The target is a YCII-related domain-containing protein.

Target sequence: MYLVHLSHAGPHWDLARPMEEQTDWLAHASYMDLLVDEGIIVLGGPLDDVRVVLAMEAESEEAVRAVLGRDPWSGTHLRIDRIDPWTIRLDSRHTRADRSNIRS

Starting minibinder sequence: NLIKEIEFLERELKLAIFLLNRILEKLENMSPGDPKAEVYLKLAEINIKQIGEISPEAAEKYKKLYEEIKKKFQ

Co-folded model of the target and the binder:
Amino acid sequence: MYLVHLSHAGPHWDLARPMEEQTDWLAHASYMDLLVDEGIIVLGGPLDDVRVVLAMEAESEEAVRAVLGRDPWSGTHLRIDRIDPWTIRLDSRHTRADRSNIRS
Amino acid sequence: NLIKEIEFLERELKLAIFLLNRILEKLENMSPGDPKAEVYLKLAEINIKQIGEISPEAAEKYKKLYEEIKKKFQ
């Protein structure tokens, strides 16, 4: 698991517009949805108007950079600030998801 | 180091093929009027181009599959 820190930044990021009104928003959102559907992004979201955090399943930091480098927003709207390897010791969401699936 | 460069290109090729297969599956399951279709078509073309920079033979095979799927949206 990797903890990835990103910023809404770059030559095409318009400070006067919310995230959903930025250029190429639909392409970016569709790519992020693809990564969630494939289990590559486990969790993700903004901390504020600038900062984003993703929990990603990947074989290496290089794999994280390769996957995120294919984002339509890569380098123009979104910047990788840090990638931390992360050992998950506690995970109540996996346990709750399993109970929910059983009841559904 | 040549070994590390080969390993890097193999990972890049596998990633591009993996993403392309998932994109094509999404396109196969879309209705022709889906507003996301144009976005996924463009993402597919980007991945085919990236595959072709590493393996022209693989890109040719996937381009044929892509062109067949693309007909649904024309």

Every structure and every effect on binding described here is computed rather than measured.

## Variant 1: Ile23 to Asn

Q: With Ile23 changed to Asn, does the binder retain, exceed or fall short of the starting design's predicted binding?

A: It falls short. Ile23, on the binder's first helix, rests against target Leu34, and with Asn the model cannot place the binder reliably. A polar amide is probably a poor partner for that leucine. Ile23 stays.

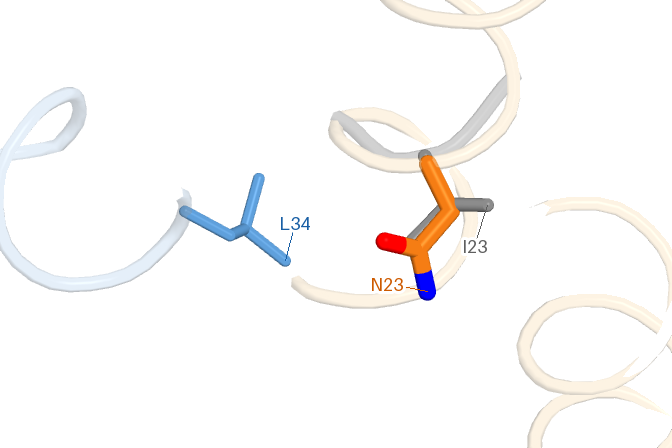
Ile23 to Asn, overlaid on the earlier pose, with the old side chain gray, the new one orange and target Leu34 blue. Here and below, any dashes link polar atoms that lie close in one sampled model; a bond that most other predictions lack is treated as absent in the text.

## Variant 2: Tyr40 to Thr

Q: Does changing Tyr40 to Thr, on the binder's second helix, enhance binding?

A: No, predicted binding is essentially unaltered. Tyr40 lies against target Ser30 and hydrogen-bonds to its backbone, whereas Thr makes no lasting contact. Shifts elsewhere may compensate, including a new salt bridge from binder Arg11 to target Glu59. Tyr40 is kept.

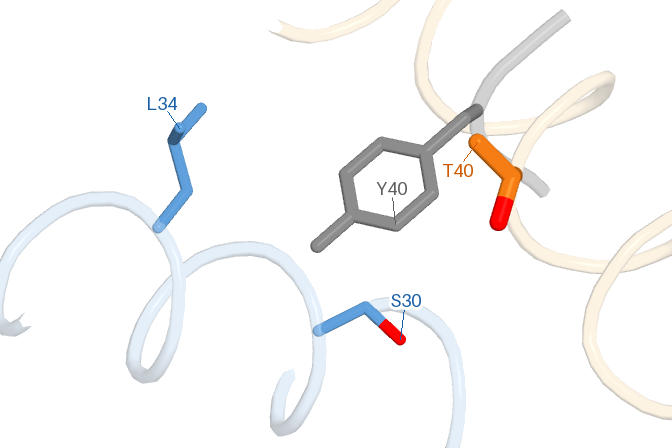
Tyr40 to Thr, with target Ser30 and Leu34.

## Variant 3: Leu19 to Ala

Q: Would Leu19 to Ala, on the binder's first helix, give the target a stronger partner?

A: No, a weaker one is predicted. Leu19 meets the ring of target Tyr31, and with Ala the binder's placement becomes uncertain. A methyl group is probably too short to fill this hydrophobic space, so Leu19 remains.

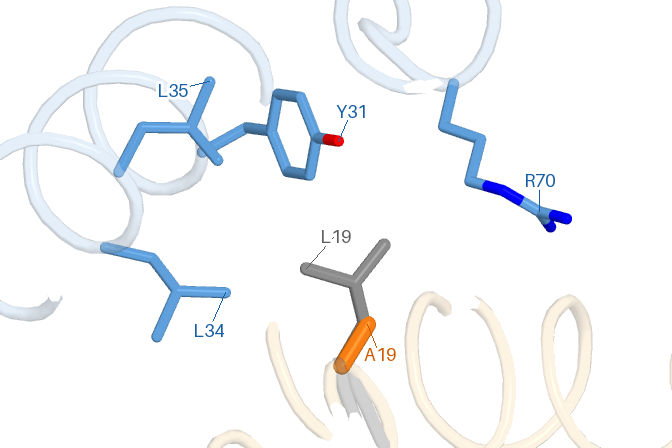
Leu19 to Ala, overlaid on the earlier pose, with target Tyr31, Leu34, Leu35 and Arg70.

## Variant 4: Ala16 to Tyr

Q: Does changing binder Ala16 to Tyr preserve, raise or lower predicted binding?

A: It lowers it. Ala16, on the first helix, only grazes target Arg70, and Tyr yields no convincing bound arrangement. There may be little room here for a larger side chain. Ala16 stays.

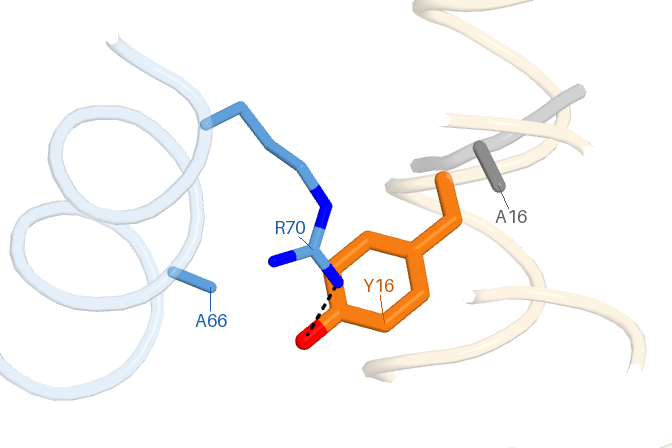
Ala16 to Tyr, with target Ala66 and Arg70.

## Variant 5: Phe18 to Lys

Q: Does Phe18 to Lys, on the binder's first helix, enhance binding?

A: Yes, it enhances predicted binding. Phe18 merely brushes target Glu38 and Ile40, while Lys forms a salt bridge with Glu38. A flexible, positive side chain likely suits this acidic spot better than a ring. Elsewhere, binder Leu19 gains contact with target Leu34, and binder Lys26 loses its salt bridge to target Asp37. Lys18 is carried forward.

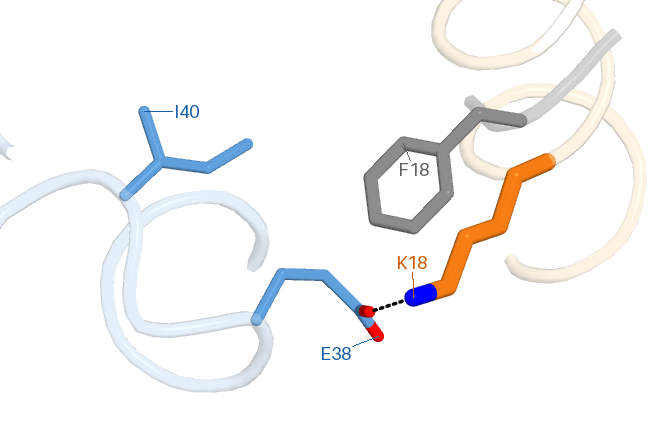
Phe18 to Lys, with target Glu38 and Ile40.

## Variant 6: Leu15 to Phe

Q: Would changing binder Leu15 to Phe give the target a stronger partner than the best design so far?

A: No, a much weaker one is predicted. Leu15, on the first helix, nestles against target Ile40, and with Phe no dependable complex emerges. Both side chains are hydrophobic, so the ring's bulk and rigidity are the likely trouble. Leu15 is kept.

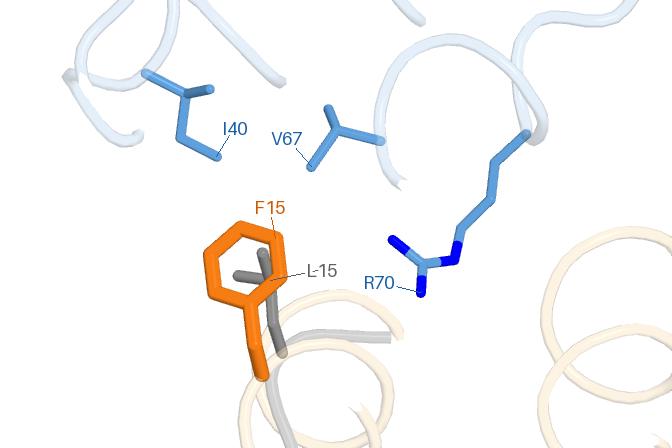
Leu15 to Phe, with target Ile40, Val67 and Arg70.

## Variant 7: Asn47 to Ser

Q: With Asn47 changed to Ser, does the binder retain, exceed or fall short of the predicted binding of the best design so far?

A: It roughly retains it. Asn47, on the second helix, hardly reaches target Tyr31 and Arg70, and the shorter Ser holds no consistent contact. There was apparently little to lose. Ser is not adopted.

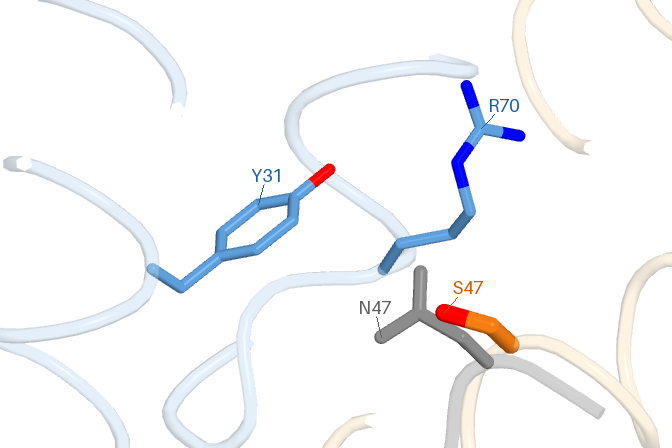
Asn47 to Ser, with target Tyr31 and Arg70.

## Variant 8: Phe8 to His

Q: Does Phe8 to His, early in the binder's first helix, enhance binding?

A: No, it reduces predicted binding. Phe8 lies across target Glu59, Glu62 and Ala63, while His keeps only Glu62. The smaller, more polar ring probably covers their nonpolar atoms less well. Phe8 remains.

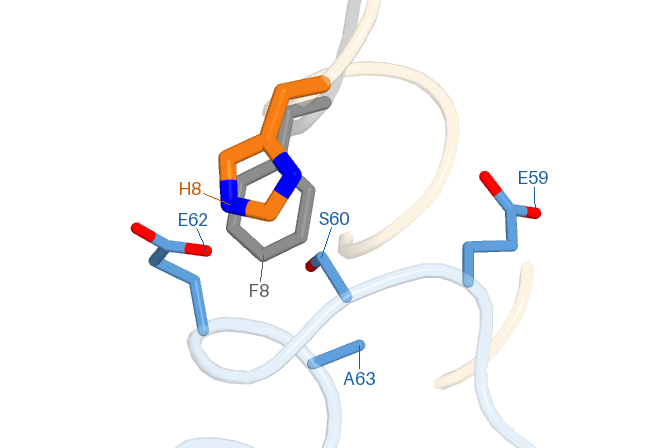
Phe8 to His, with target Glu59, Ser60, Glu62 and Ala63.

## Variant 9: Asn47 to Glu

Q: Would Asn47 to Glu, on the binder's second helix, give the target a stronger partner?

A: Yes, a much stronger one is predicted. Where Asn only skims target Arg70, Glu lies along it and forms a salt bridge. Added reach and a complementary charge seem to outweigh the contacts lost between binder Glu12 and target Ala66, and between binder Ile46 and target Pro72. Glu47 joins Lys18 in the best design so far.

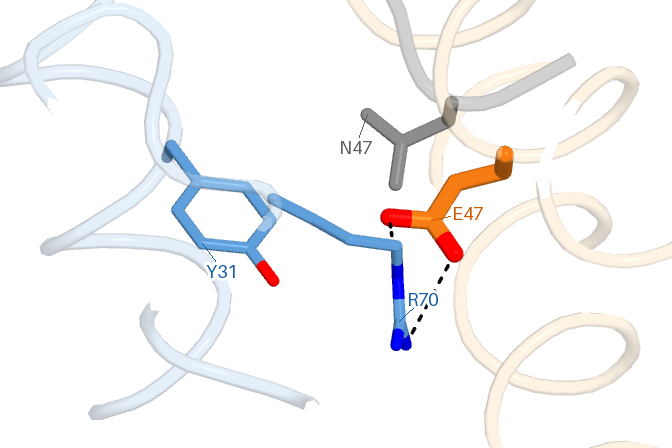
Asn47 to Glu, with target Tyr31 and Arg70.

## Variant 10: Lys42 to Asn

Q: Does changing binder Lys42 to Asn preserve, raise or lower predicted binding?

A: It roughly preserves it. Lys42, on the second helix, forms a salt bridge with Asp24 in a target loop. Asn finds no stable partner, though binder Leu19 gains contact with target Glu38. The bridge may be worth little, as is common when water competes for the charges. Lys42 stays.

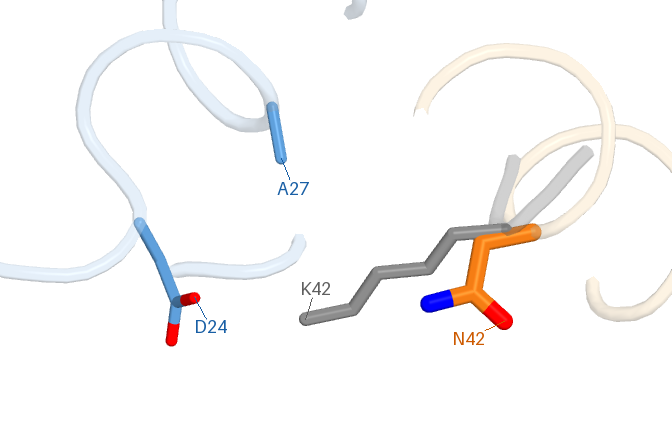
Lys42 to Asn, with target Asp24 and Ala27.

## Variant 11: Phe8 to Tyr

Q: Does changing binder Phe8 to Tyr enhance binding?

A: No, it reduces predicted binding. Tyr keeps the ring's contacts with target Glu62 and Ala63 and adds a hydrogen bond to the Glu62 backbone. These contacts do not explain the decline. Phe8 is kept.

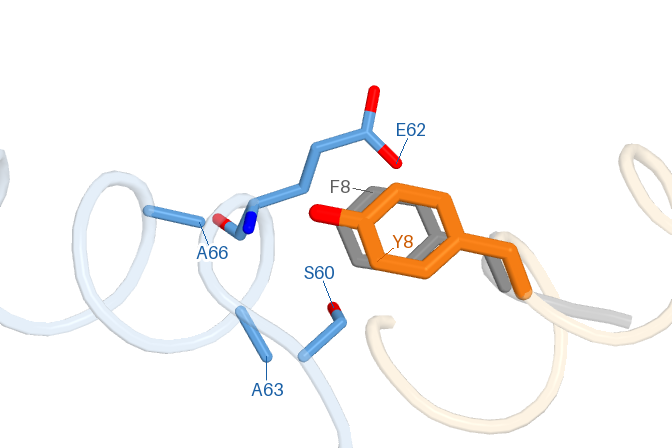
Phe8 to Tyr, with target Ser60, Glu62, Ala63 and Ala66.

## Variant 12: Ala16 to Asp

Q: Would changing binder Ala16 to Asp give the target a stronger partner?

A: No, a much weaker one is predicted. Asp turns a glancing contact with target Arg70 into a salt bridge, but binder Glu47 loses its packing against that arginine. Since Tyr also fares poorly here, larger side chains may crowd the arrangement around Arg70, even when their charge suits it. Ala16 remains.

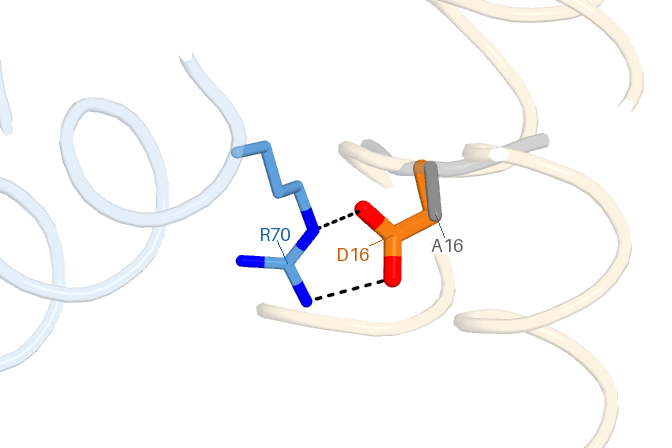
Ala16 to Asp, with target Arg70.

## Variant 13: Glu47 to Gln

Q: With Glu47 changed to Gln, does the binder match, exceed or fall short of the best design so far?

A: Its predicted binding falls short. Gln still lies against target Arg70, but a hydrogen bond to that residue's backbone replaces the salt bridge. New packing by binder Glu12, Ala16 and Ile46 does not make up the difference. Gln is nearly the size of Glu, which points to charge as the useful feature. Glu47 stays.

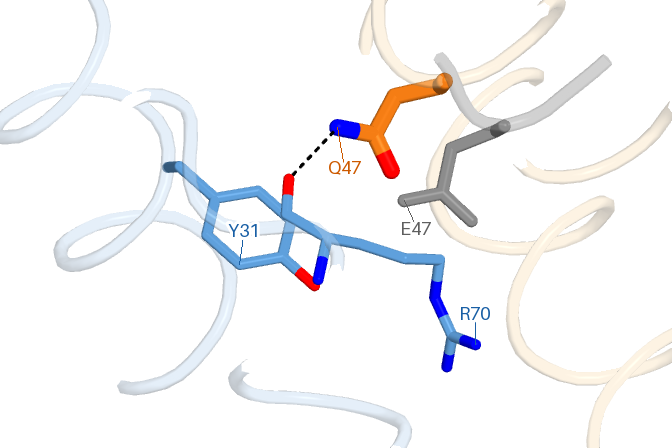
Glu47 to Gln, with target Tyr31 and Arg70.

## Variant 14: Leu2 to Gly

Q: Does Leu2 to Gly, at the start of the binder's first helix, enhance binding?

A: No, predicted binding is about the same. Neither residue engages the target consistently. Gly can loosen a helix, but that probably matters little so near the chain's end. Leu2 is kept.

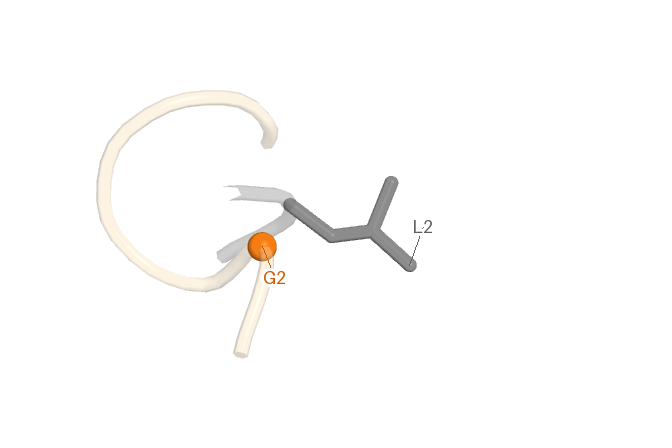
Leu2 to Gly, with no target residue near enough to draw.

## Variant 15: Gln50 to Tyr

Q: Would Gln50 to Tyr, on the binder's second helix, give the target a stronger partner?

A: Yes, a stronger one is predicted. Both residues rest against target Arg70, but an aromatic face may better suit arginine's flat, positive end. Meanwhile, binder Leu19 gains contact with target Glu38, and binder Leu15 loses contact with target Val67. Tyr50 is carried forward.

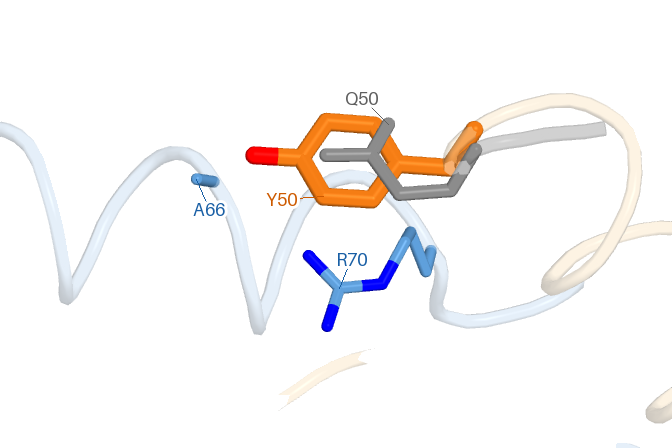
Gln50 to Tyr, with target Ala66 and Arg70.

## Variant 16: Phe8 to Tyr alongside Tyr50

Q: With Tyr50 in place, does changing binder Phe8 to Tyr preserve, raise or lower predicted binding?

A: It roughly preserves it. Tyr keeps the contacts with target Glu62 and Ala63, reaches Glu59 and hydrogen-bonds to the Ala63 backbone. The same change is unfavorable in variant 11, so its effect may depend on the surrounding design. In neither case does the added hydrogen bond bring an improvement. Phe8 stays.

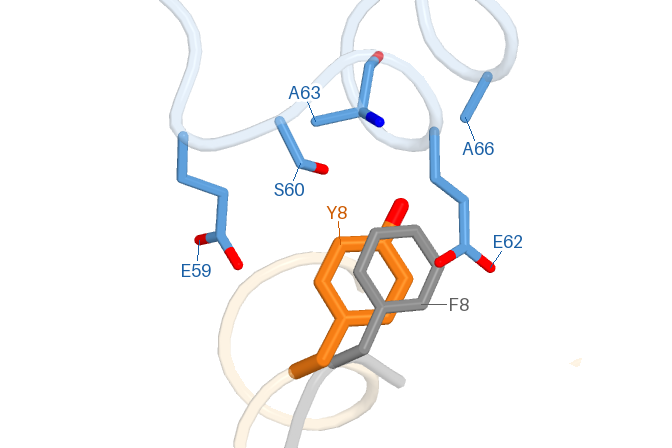
Phe8 to Tyr, with target Glu59, Ser60, Glu62, Ala63 and Ala66.

## What this target wants

The best design overall combines Phe18 to Lys, Asn47 to Glu and Gln50 to Tyr. It is predicted to bind far better than the starting design, with a confidently modelled interface.

Final sequence: NLIKEIEFLERELKLAIKLLNRILEKLENMSPGDPKAEVYLKLAEIEIKYIGEISPEAAEKYKKLYEEIKKKFQ

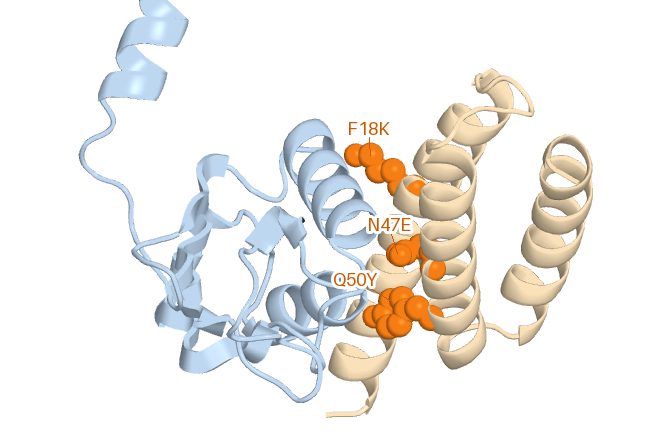
The final complex, with the target pale blue, the binder pale orange and the changed side chains as orange spheres.

The predictions favor surrounding target Arg70 with acidic and aromatic side chains. Binder Glu47 and Glu12 form salt bridges with it, and Tyr50 lies against it. Target Glu38 calls for positive partners, supplied by binder Lys18 and Arg22.

They also favor well-fitted aliphatic residues on the binder's first helix: Leu15 against target Ile40, Leu19 against target Leu34 and Leu35, and Ile23 against target Leu34. Among the residues tried, Ala does best at binder position 16, and nothing surpasses Phe at position 8. Binder positions 2, 40 and 42 tolerate the changes tested.

The predictions argue against a polar residue at binder position 23, a short one at 19, a bulky ring at 15, enlargement at 16 and loss of charge at 47. An added salt bridge or hydrogen bond does not by itself ensure better predicted binding, so the packing around it deserves equal attention.